# Designing a minibinder for an HTH araC/xylS-type domain-containing protein

Target sequence: MPKARPPELHDDADARSLARRYPRGLRIDPHSHTWAQVLYAVSGVMWVEVGREALVVPPQRAVWLPAGTVHSIHMMSEVEMRNIYLHERNVGHLSRRSDVFEINGLLRELITSIAEYERTHVRDETYLEAAYRLAMLELEHAPRSSLRIALPDASDRRLDALCRAVIDNPSIAISFEQHAASVGASVRTLARLFTRELGVGFAEWRRQVQLAVAVSGLAEGRSVSSIARSLGFQPSSFSDMFRRELGAPPTGFDPSGTLSEAASEASPEQAQDKLSTDG

Starting binder: MTLEEQAELVAAKLKEMGLEFERYINENGNDAFVFTATQEQFVELYDWGDDNYLQVLIRRTKKGKVVYELII

The two are predicted to dock like this:
Amino acid sequence: MPKARPPELHDDADARSLARRYPRGLRIDPHSHTWAQVLYAVSGVMWVEVGREALVVPPQRAVWLPAGTVHSIHMMSEVEMRNIYLHERNVGHLSRRSDVFEINGLLRELITSIAEYERTHVRDETYLEAAYRLAMLELEHAPRSSLRIALPDASDRRLDALCRAVIDNPSIAISFEQHAASVGASVRTLARLFTRELGVGFAEWRRQVQLAVAVSGLAEGRSVSSIARSLGFQPSSFSDMFRRELGAPPTGFDPSGTLSEAASEASPEQAQDKLSTDG
Amino acid sequence: MTLEEQAELVAAKLKEMGLEFERYINENGNDAFVFTATQEQFVELYDWGDDNYLQVLIRRTKKGKVVYELII
């Protein structure tokens, strides 16, 4: 069938939204598009690859993807994805490189409301315009803090195999020497490869992986102590490292749902009982 | 599933729903579908896309028709 000429589009086509649910393990293959994207999940954890980096994205974080950025997404869990797409003329002062930023309560509700709006509402262009503008202002002021894992470019099979083994088991119980032996290389050779290919040493690279695993586990409801133990840390040492690296304690990455939990904790009878017993 | 396969899946679904549509290639080189739908028909298509894991953008023409654009 011959394809029709493009239609005249409404100006709200400068900003677009999408809400989608994806099962664990689903991969969205590498792709790019001419509009910028805010990639967020209300629930679940995404592994987002951009260039030679992986970004692990729990519900407390979102990814900014400038127009033309090639990216892929792997669902580390069931994901309820919420996307905002923007024409480049509407991105204001946002970065020309991909970035990860913290989600506060206002921005979370704005992204969620915008992404769900098309399914649940007759369009109100005044409302949508205002919501998009406020969401963009919130993004411009959002703290920039990223959990990035450098990825090898497959130029050395031993480095690739070692990186995969660490991703599968990032515990400090397996030494760098043990990893090197398992891929048939000296520690000196691999240390040089890490610096040259990944821009960081093994310990720092493994720490990136440990933090990613921890963030994913916290988002799925695992306890801090369980995660620390699985990574070979004492819980206090893990919490200190986590806060130092990510700027927030592990408890700041618990599963979403804070409004319902806050209402439950506001019970007057429970609060009175706690006060009487603390004495 | 390829973009071409996704486009044929969308075309078949729109035909199944009895929706008359036009089809064009957007600025990204991807298929887009233009049609008039009630809110109930739009919600059916939206949920069907979710069930089939389609990455789509929703836009509108100046006359208020739905534009259903594939991303990947």

All structures here are computer models, and all binding effects are predicted from them rather than measured.

## Candidate 1

Problem: What does changing binder Asp47 to Glu in helix 2 do?

Solution: Predicted binding is about unchanged, so Asp47 stays. Either acid forms a salt bridge with target Arg119, and the extra length seems to add nothing.

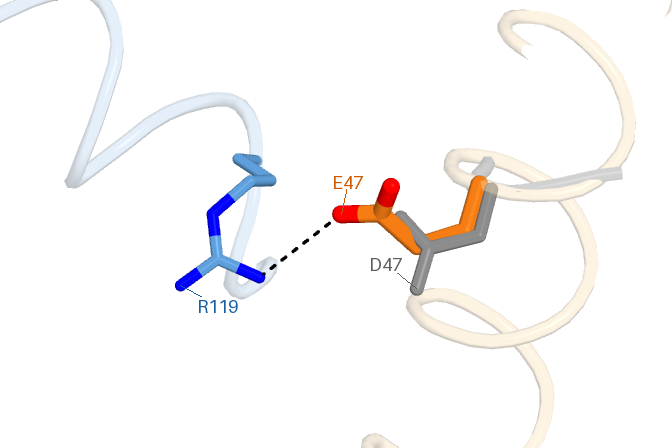
Asp47 to Glu beside target Arg119, with the old side chain gray, the new orange and target residues blue. Dashes in these pictures mark polar contacts in a single prediction; the description keeps to bonds found in a majority of the models.

## Candidate 2

Problem: How does Tyr53 to His fare in a binder loop?

Solution: It is predicted to strengthen binding and is kept. Tyrosine lay against target Tyr22, Pro23 and Leu26. The smaller histidine retains Pro23 and hydrogen-bonds to the target's Arg21 backbone, which may explain the gain.

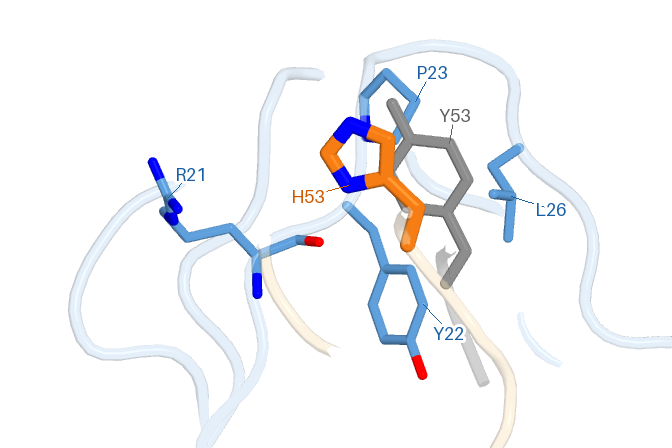
Tyr53 to His, with target Arg21, Tyr22, Pro23 and Leu26.

## Candidate 3

Problem: What follows from Gly49 to Pro in binder helix 2?

Solution: A large loss is predicted, so Gly49 stays. Glycine grazed target Arg20; proline makes no lasting contact, and the binder shifts. Lacking a backbone NH, proline probably disrupts the helix.

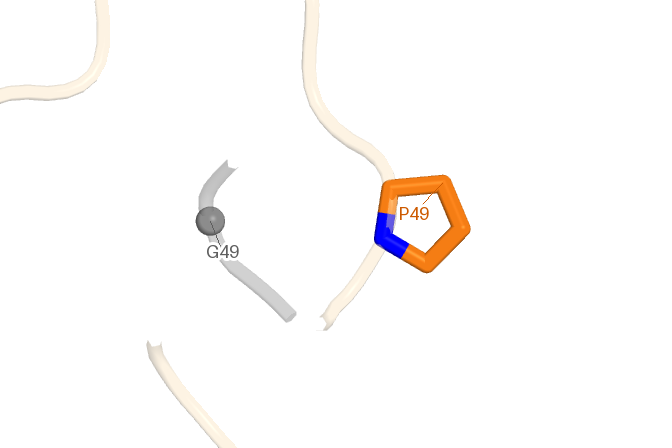
Gly49 to Pro, with the old binder overlaid on the new pose.

## Candidate 4

Problem: What if the binder takes Gln39 to Asn in helix 2 and Arg59 to Tyr in strand 3?

Solution: The pair is expected to enhance affinity, and both carry forward. Asn39 gives up a hydrogen bond to the target's Arg119 backbone. Tyr59 loses a salt bridge to target Asp12 but rests against target Arg16 without arginine's like charge. That relief may help, though this candidate cannot separate the replacements.

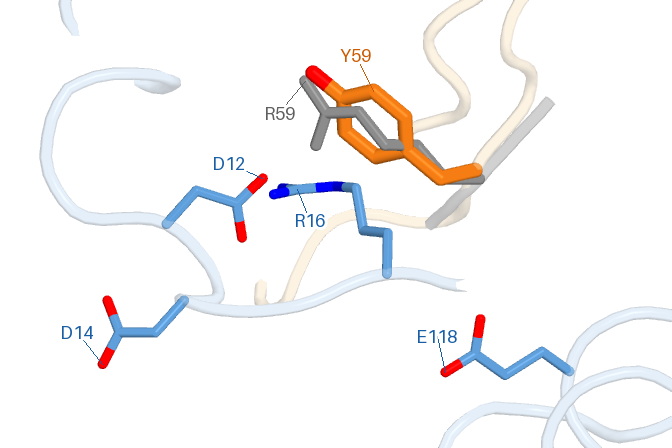
Arg59 to Tyr, with target Asp12 and Arg16.

## Candidate 5

Problem: How do Leu57 to Arg and Tyr59 to Leu fare in binder strand 3?

Solution: They are predicted to weaken binding greatly and are dropped. Leu57 nestled against target Leu18 and Tyr85, and Tyr59 against Arg16. No reliable pose emerges, perhaps because a charge enters a hydrophobic patch.

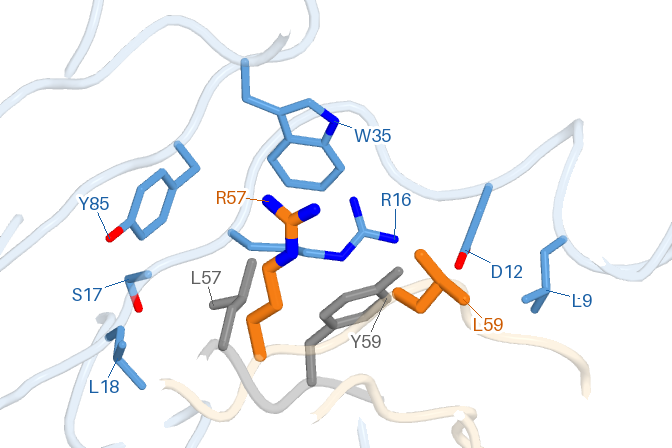
Leu57 to Arg and Tyr59 to Leu on the earlier pose, with target Arg16, Leu18 and Tyr85.

## Candidate 6

Problem: What about binder Tyr46 to His in helix 2 with Arg60 to Leu in strand 3?

Solution: This is expected to hurt badly, and neither is kept. Tyr46 engaged target Leu18, Ala19 and Arg119, whereas histidine only skims the surface. Arg60 hydrogen-bonded to the target backbone at Glu118, Arg119 and His121, which a leucine side chain cannot do. The binder shifts, placing Leu60 against target Leu128, Glu129 and Tyr132.

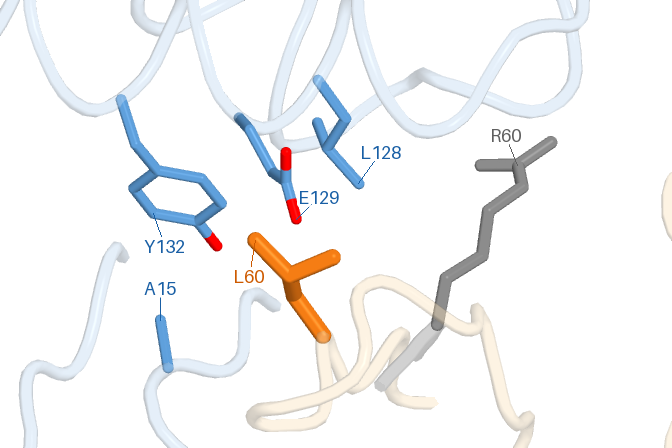
Arg60 to Leu, with the old binder overlaid on the new pose near target Leu128, Glu129 and Tyr132.

## Candidate 7

Problem: What comes of Val56 to Met in a binder loop?

Solution: It is predicted to boost binding and joins the running best. Valine brushed target Leu18 and Arg20. Now the binder's Met56 and Leu54 backbones, along with Tyr68, hydrogen-bond to Arg20, suggesting that an unbranched side chain lets the loop settle better.

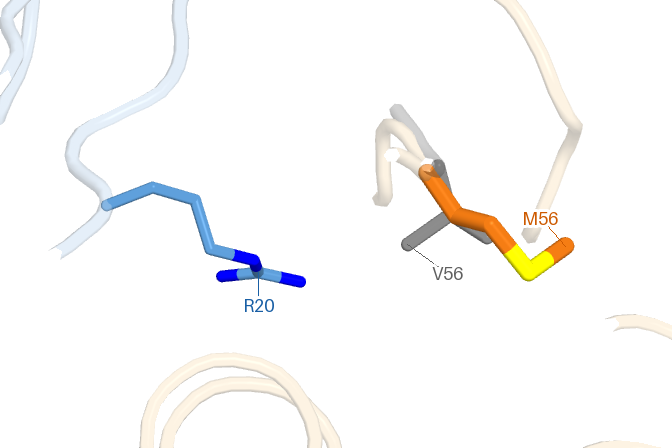
Val56 to Met beside target Arg20.

## Candidate 8

Problem: What do binder Val34 to Ile in strand 2 and Tyr59 to Arg do together?

Solution: They are expected to reduce affinity sharply and are discarded. Val34 touched target Leu9, and Tyr59 touched Arg16. The candidate cannot be placed confidently; renewed repulsion from Arg16 or crowding at Leu9 could contribute.

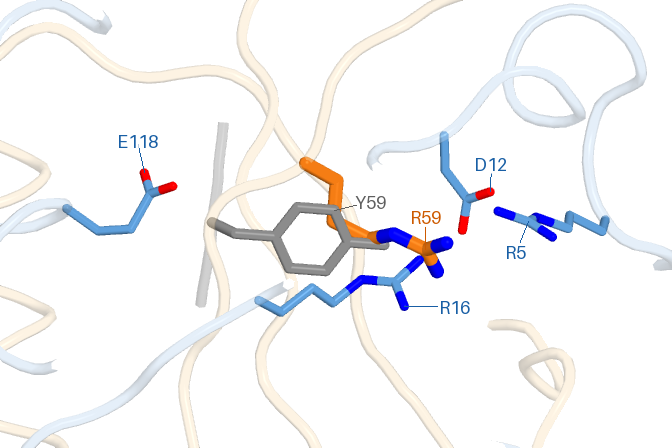
Tyr59 to Arg on the earlier pose, with target Asp12 and Arg16.

## Candidate 9

Problem: How does Asp51 to Arg in binder helix 2 fare?

Solution: The predicted loss is large, so Asp51 stays. It formed a salt bridge with target Arg21, which arginine would probably repel. No dependable pose is found.

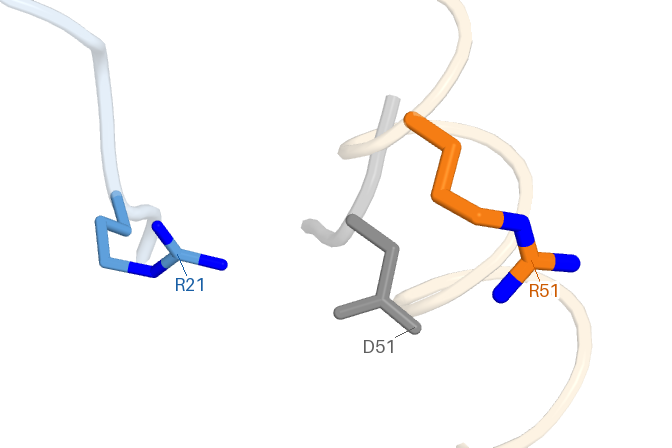
Asp51 to Arg beside target Arg21.

## Candidate 10

Problem: What about binder Asp50 to Glu in the same helix?

Solution: It is predicted to diminish binding greatly and is dropped. Glutamate preserves the contacts with target Arg20 and Arg21, salt bridge included. However, binder Asp51 loses its bridge to Arg21, and binder Tyr68 its hydrogen bond to Arg20. The longer acid may disturb its neighbors.

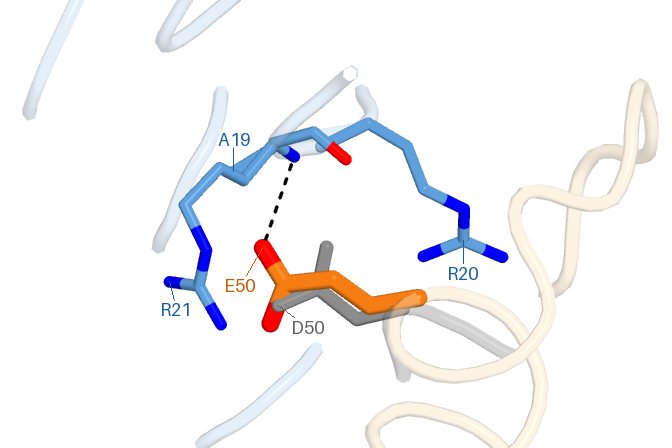
Asp50 to Glu, with target Arg20 and Arg21.

## Candidate 11

Problem: What if binder helix 2 takes Val43 to Trp and Asp50 to Tyr?

Solution: The pair is expected to hurt severely, and neither stays. Val43 leaned on target Arg119, while Asp50 paired with Arg21. With no trustworthy pose, added bulk and lost charge are only plausible causes.

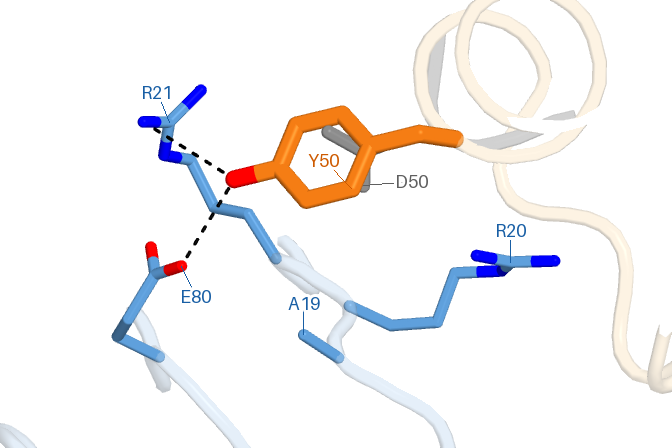
Asp50 to Tyr, with target Arg20 and Arg21.

## Candidate 12

Problem: What does binder Arg60 to Phe do?

Solution: It is predicted to weaken binding greatly, so Arg60 remains. Arginine lay against target Arg123 and hydrogen-bonded to the Glu118 backbone. Phenylalanine's ring cannot donate that bond, which may be why no convincing pose appears.

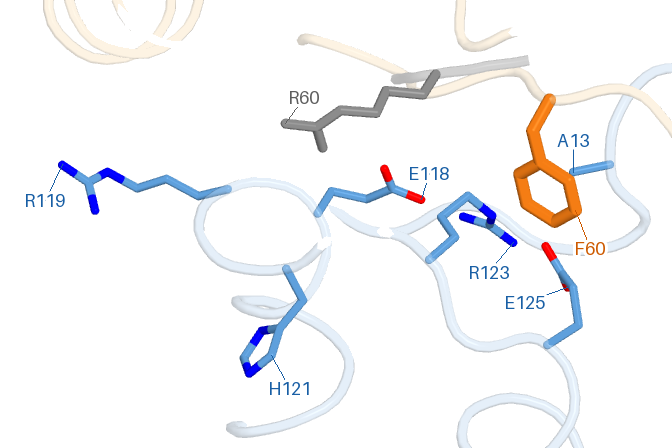
Arg60 to Phe on the earlier pose, with target Glu118 and Arg123.

## Candidate 13

Problem: How do Gly49 to Ala and, in the binder's terminal loop, Leu70 to Arg fare?

Solution: They bring a predicted gain, and both carry forward. Alanine, like glycine, only grazes target Arg20, but may steady the helix. Arg70 reaches target His31, whereas leucine had no lasting partner. Either could be responsible.

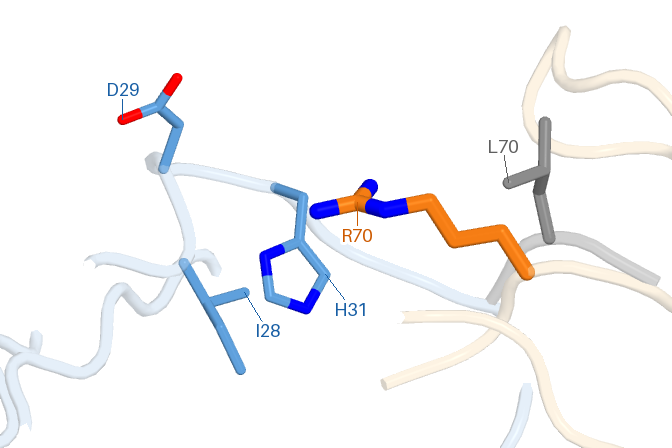
Leu70 to Arg, with target Ile28, Asp29 and His31.

## Candidate 14

Problem: What follows from Ala49 to Tyr with Ile72 to Met at the binder's C-terminus?

Solution: A large loss is predicted, and both are dropped. Tyr49 rests on target Arg20. Met72 keeps isoleucine's packing partners, but its backbone loses hydrogen bonds to target His33, Gln37, His71 and Tyr85. A loosened terminus may be the cause, though tyrosine's bulk could also matter.

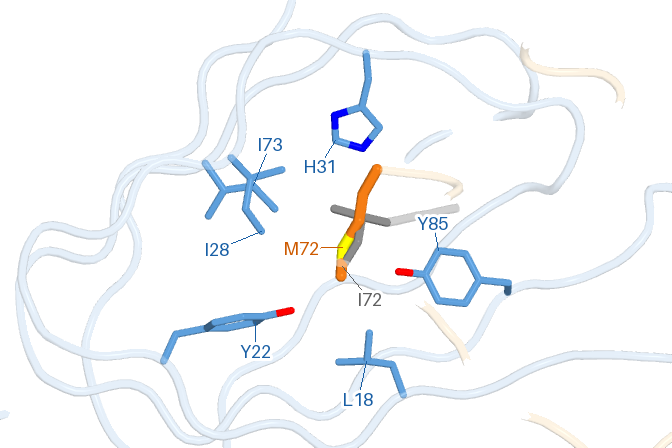
Ile72 to Met, with target Leu18, Tyr22, Ile28 and His31.

## Candidate 15

Problem: What about Gln55 to Ala in a binder loop?

Solution: It is expected to reduce affinity, so Gln55 stays. Glutamine lay against target Ile28; alanine merely brushes target Tyr22 and seems too short to fill the space.

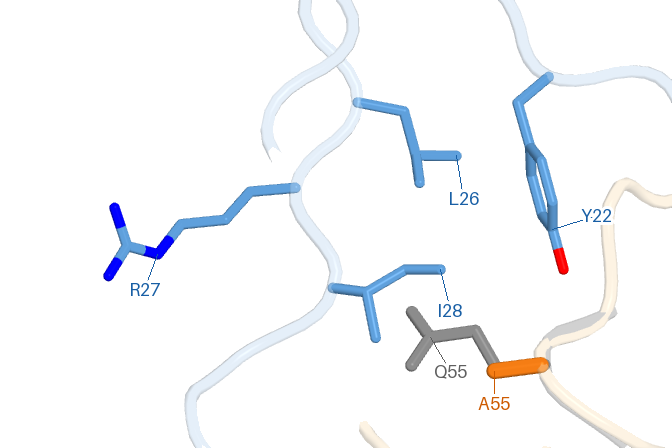
Gln55 to Ala, with target Tyr22 and Ile28.

## Candidate 16

Problem: What do binder Arg23 to Ser in strand 1 and Gln55 to Lys do?

Solution: Predicted binding holds level, and neither is adopted. Arg23 had no steady partner, and serine scarcely reaches target Lys3. Lys55 retains target Ile28 and adds Leu26 and a hydrogen bond to the Arg27 backbone. Losses elsewhere, including bonds to target Arg5, may offset this.

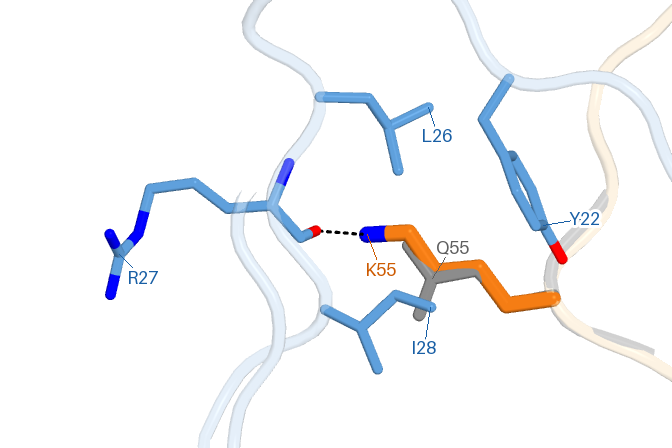
Gln55 to Lys, with target Leu26, Arg27 and Ile28.

## Candidate 17

Problem: What happens on reverting binder Asn39 to Gln?

Solution: Little change is predicted, so Asn39 stays. Contact with target His121 gives way to a hydrogen bond to the Arg119 backbone. The tie suggests that Tyr59 supplied the gain in candidate 4.

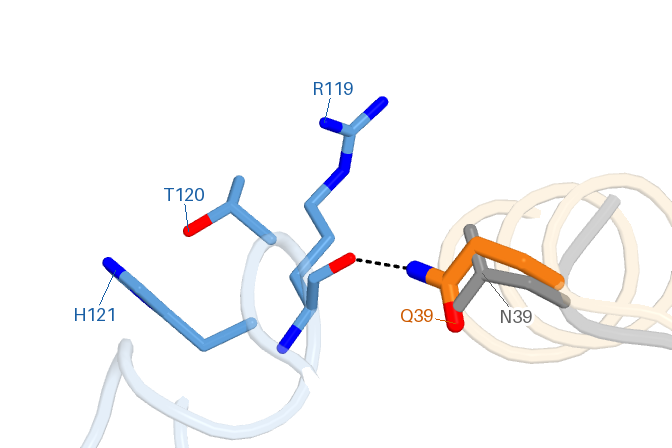
Asn39 to Gln, with target Arg119 and His121.

## The overall best

Candidate 13 is the best design: MTLEEQAELVAAKLKEMGLEFERYINENGNDAFVFTATNEQFVELYDWADDNHLQMLIYRTKKGKVVYERII

It carries Gln39 to Asn, Gly49 to Ala, Tyr53 to His, Val56 to Met, Arg59 to Tyr and Leu70 to Arg. It is predicted to bind far better than the start, through a confidently modelled interface.

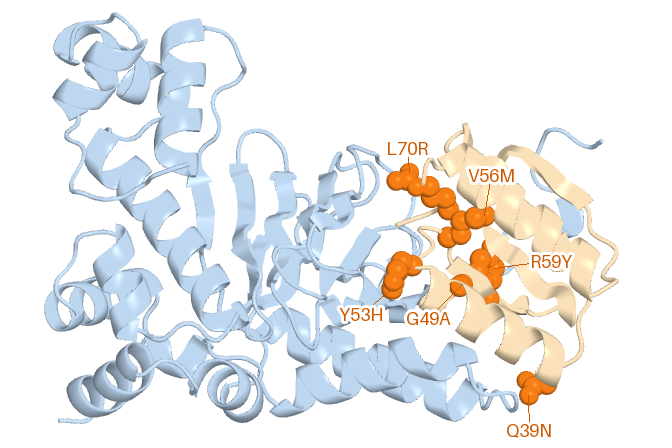
The final complex, target pale blue and binder pale orange, with replaced side chains as orange spheres.

## What this target wants

Around target Arg20 and Arg21, the predictions favor aspartates at binder positions 50 and 51, histidine at 53 and methionine at 56, with the loop backbone available for hydrogen bonds. Near target Glu118 and Arg119, they favor the binder's hydrogen-bonding Arg60 and accept either acid at 47; aromatic Tyr46 also sits here.

The modelled interface also rests on the binder's hydrophobic Leu57 and Ile72 beside target Leu18, uncharged Tyr59 against target Arg16, and a side chain at 55 long enough to reach target Ile28.

In the binder, the predictions argue against proline at 49, a longer acid at 50, a positive charge at 51, alanine at 55 and hydrophobic residues at 60. Arginine at 57 or 59, large rings at 43, 49 or 50, histidine at 46 and methionine at 72 also look risky, though each was tried only in a pair.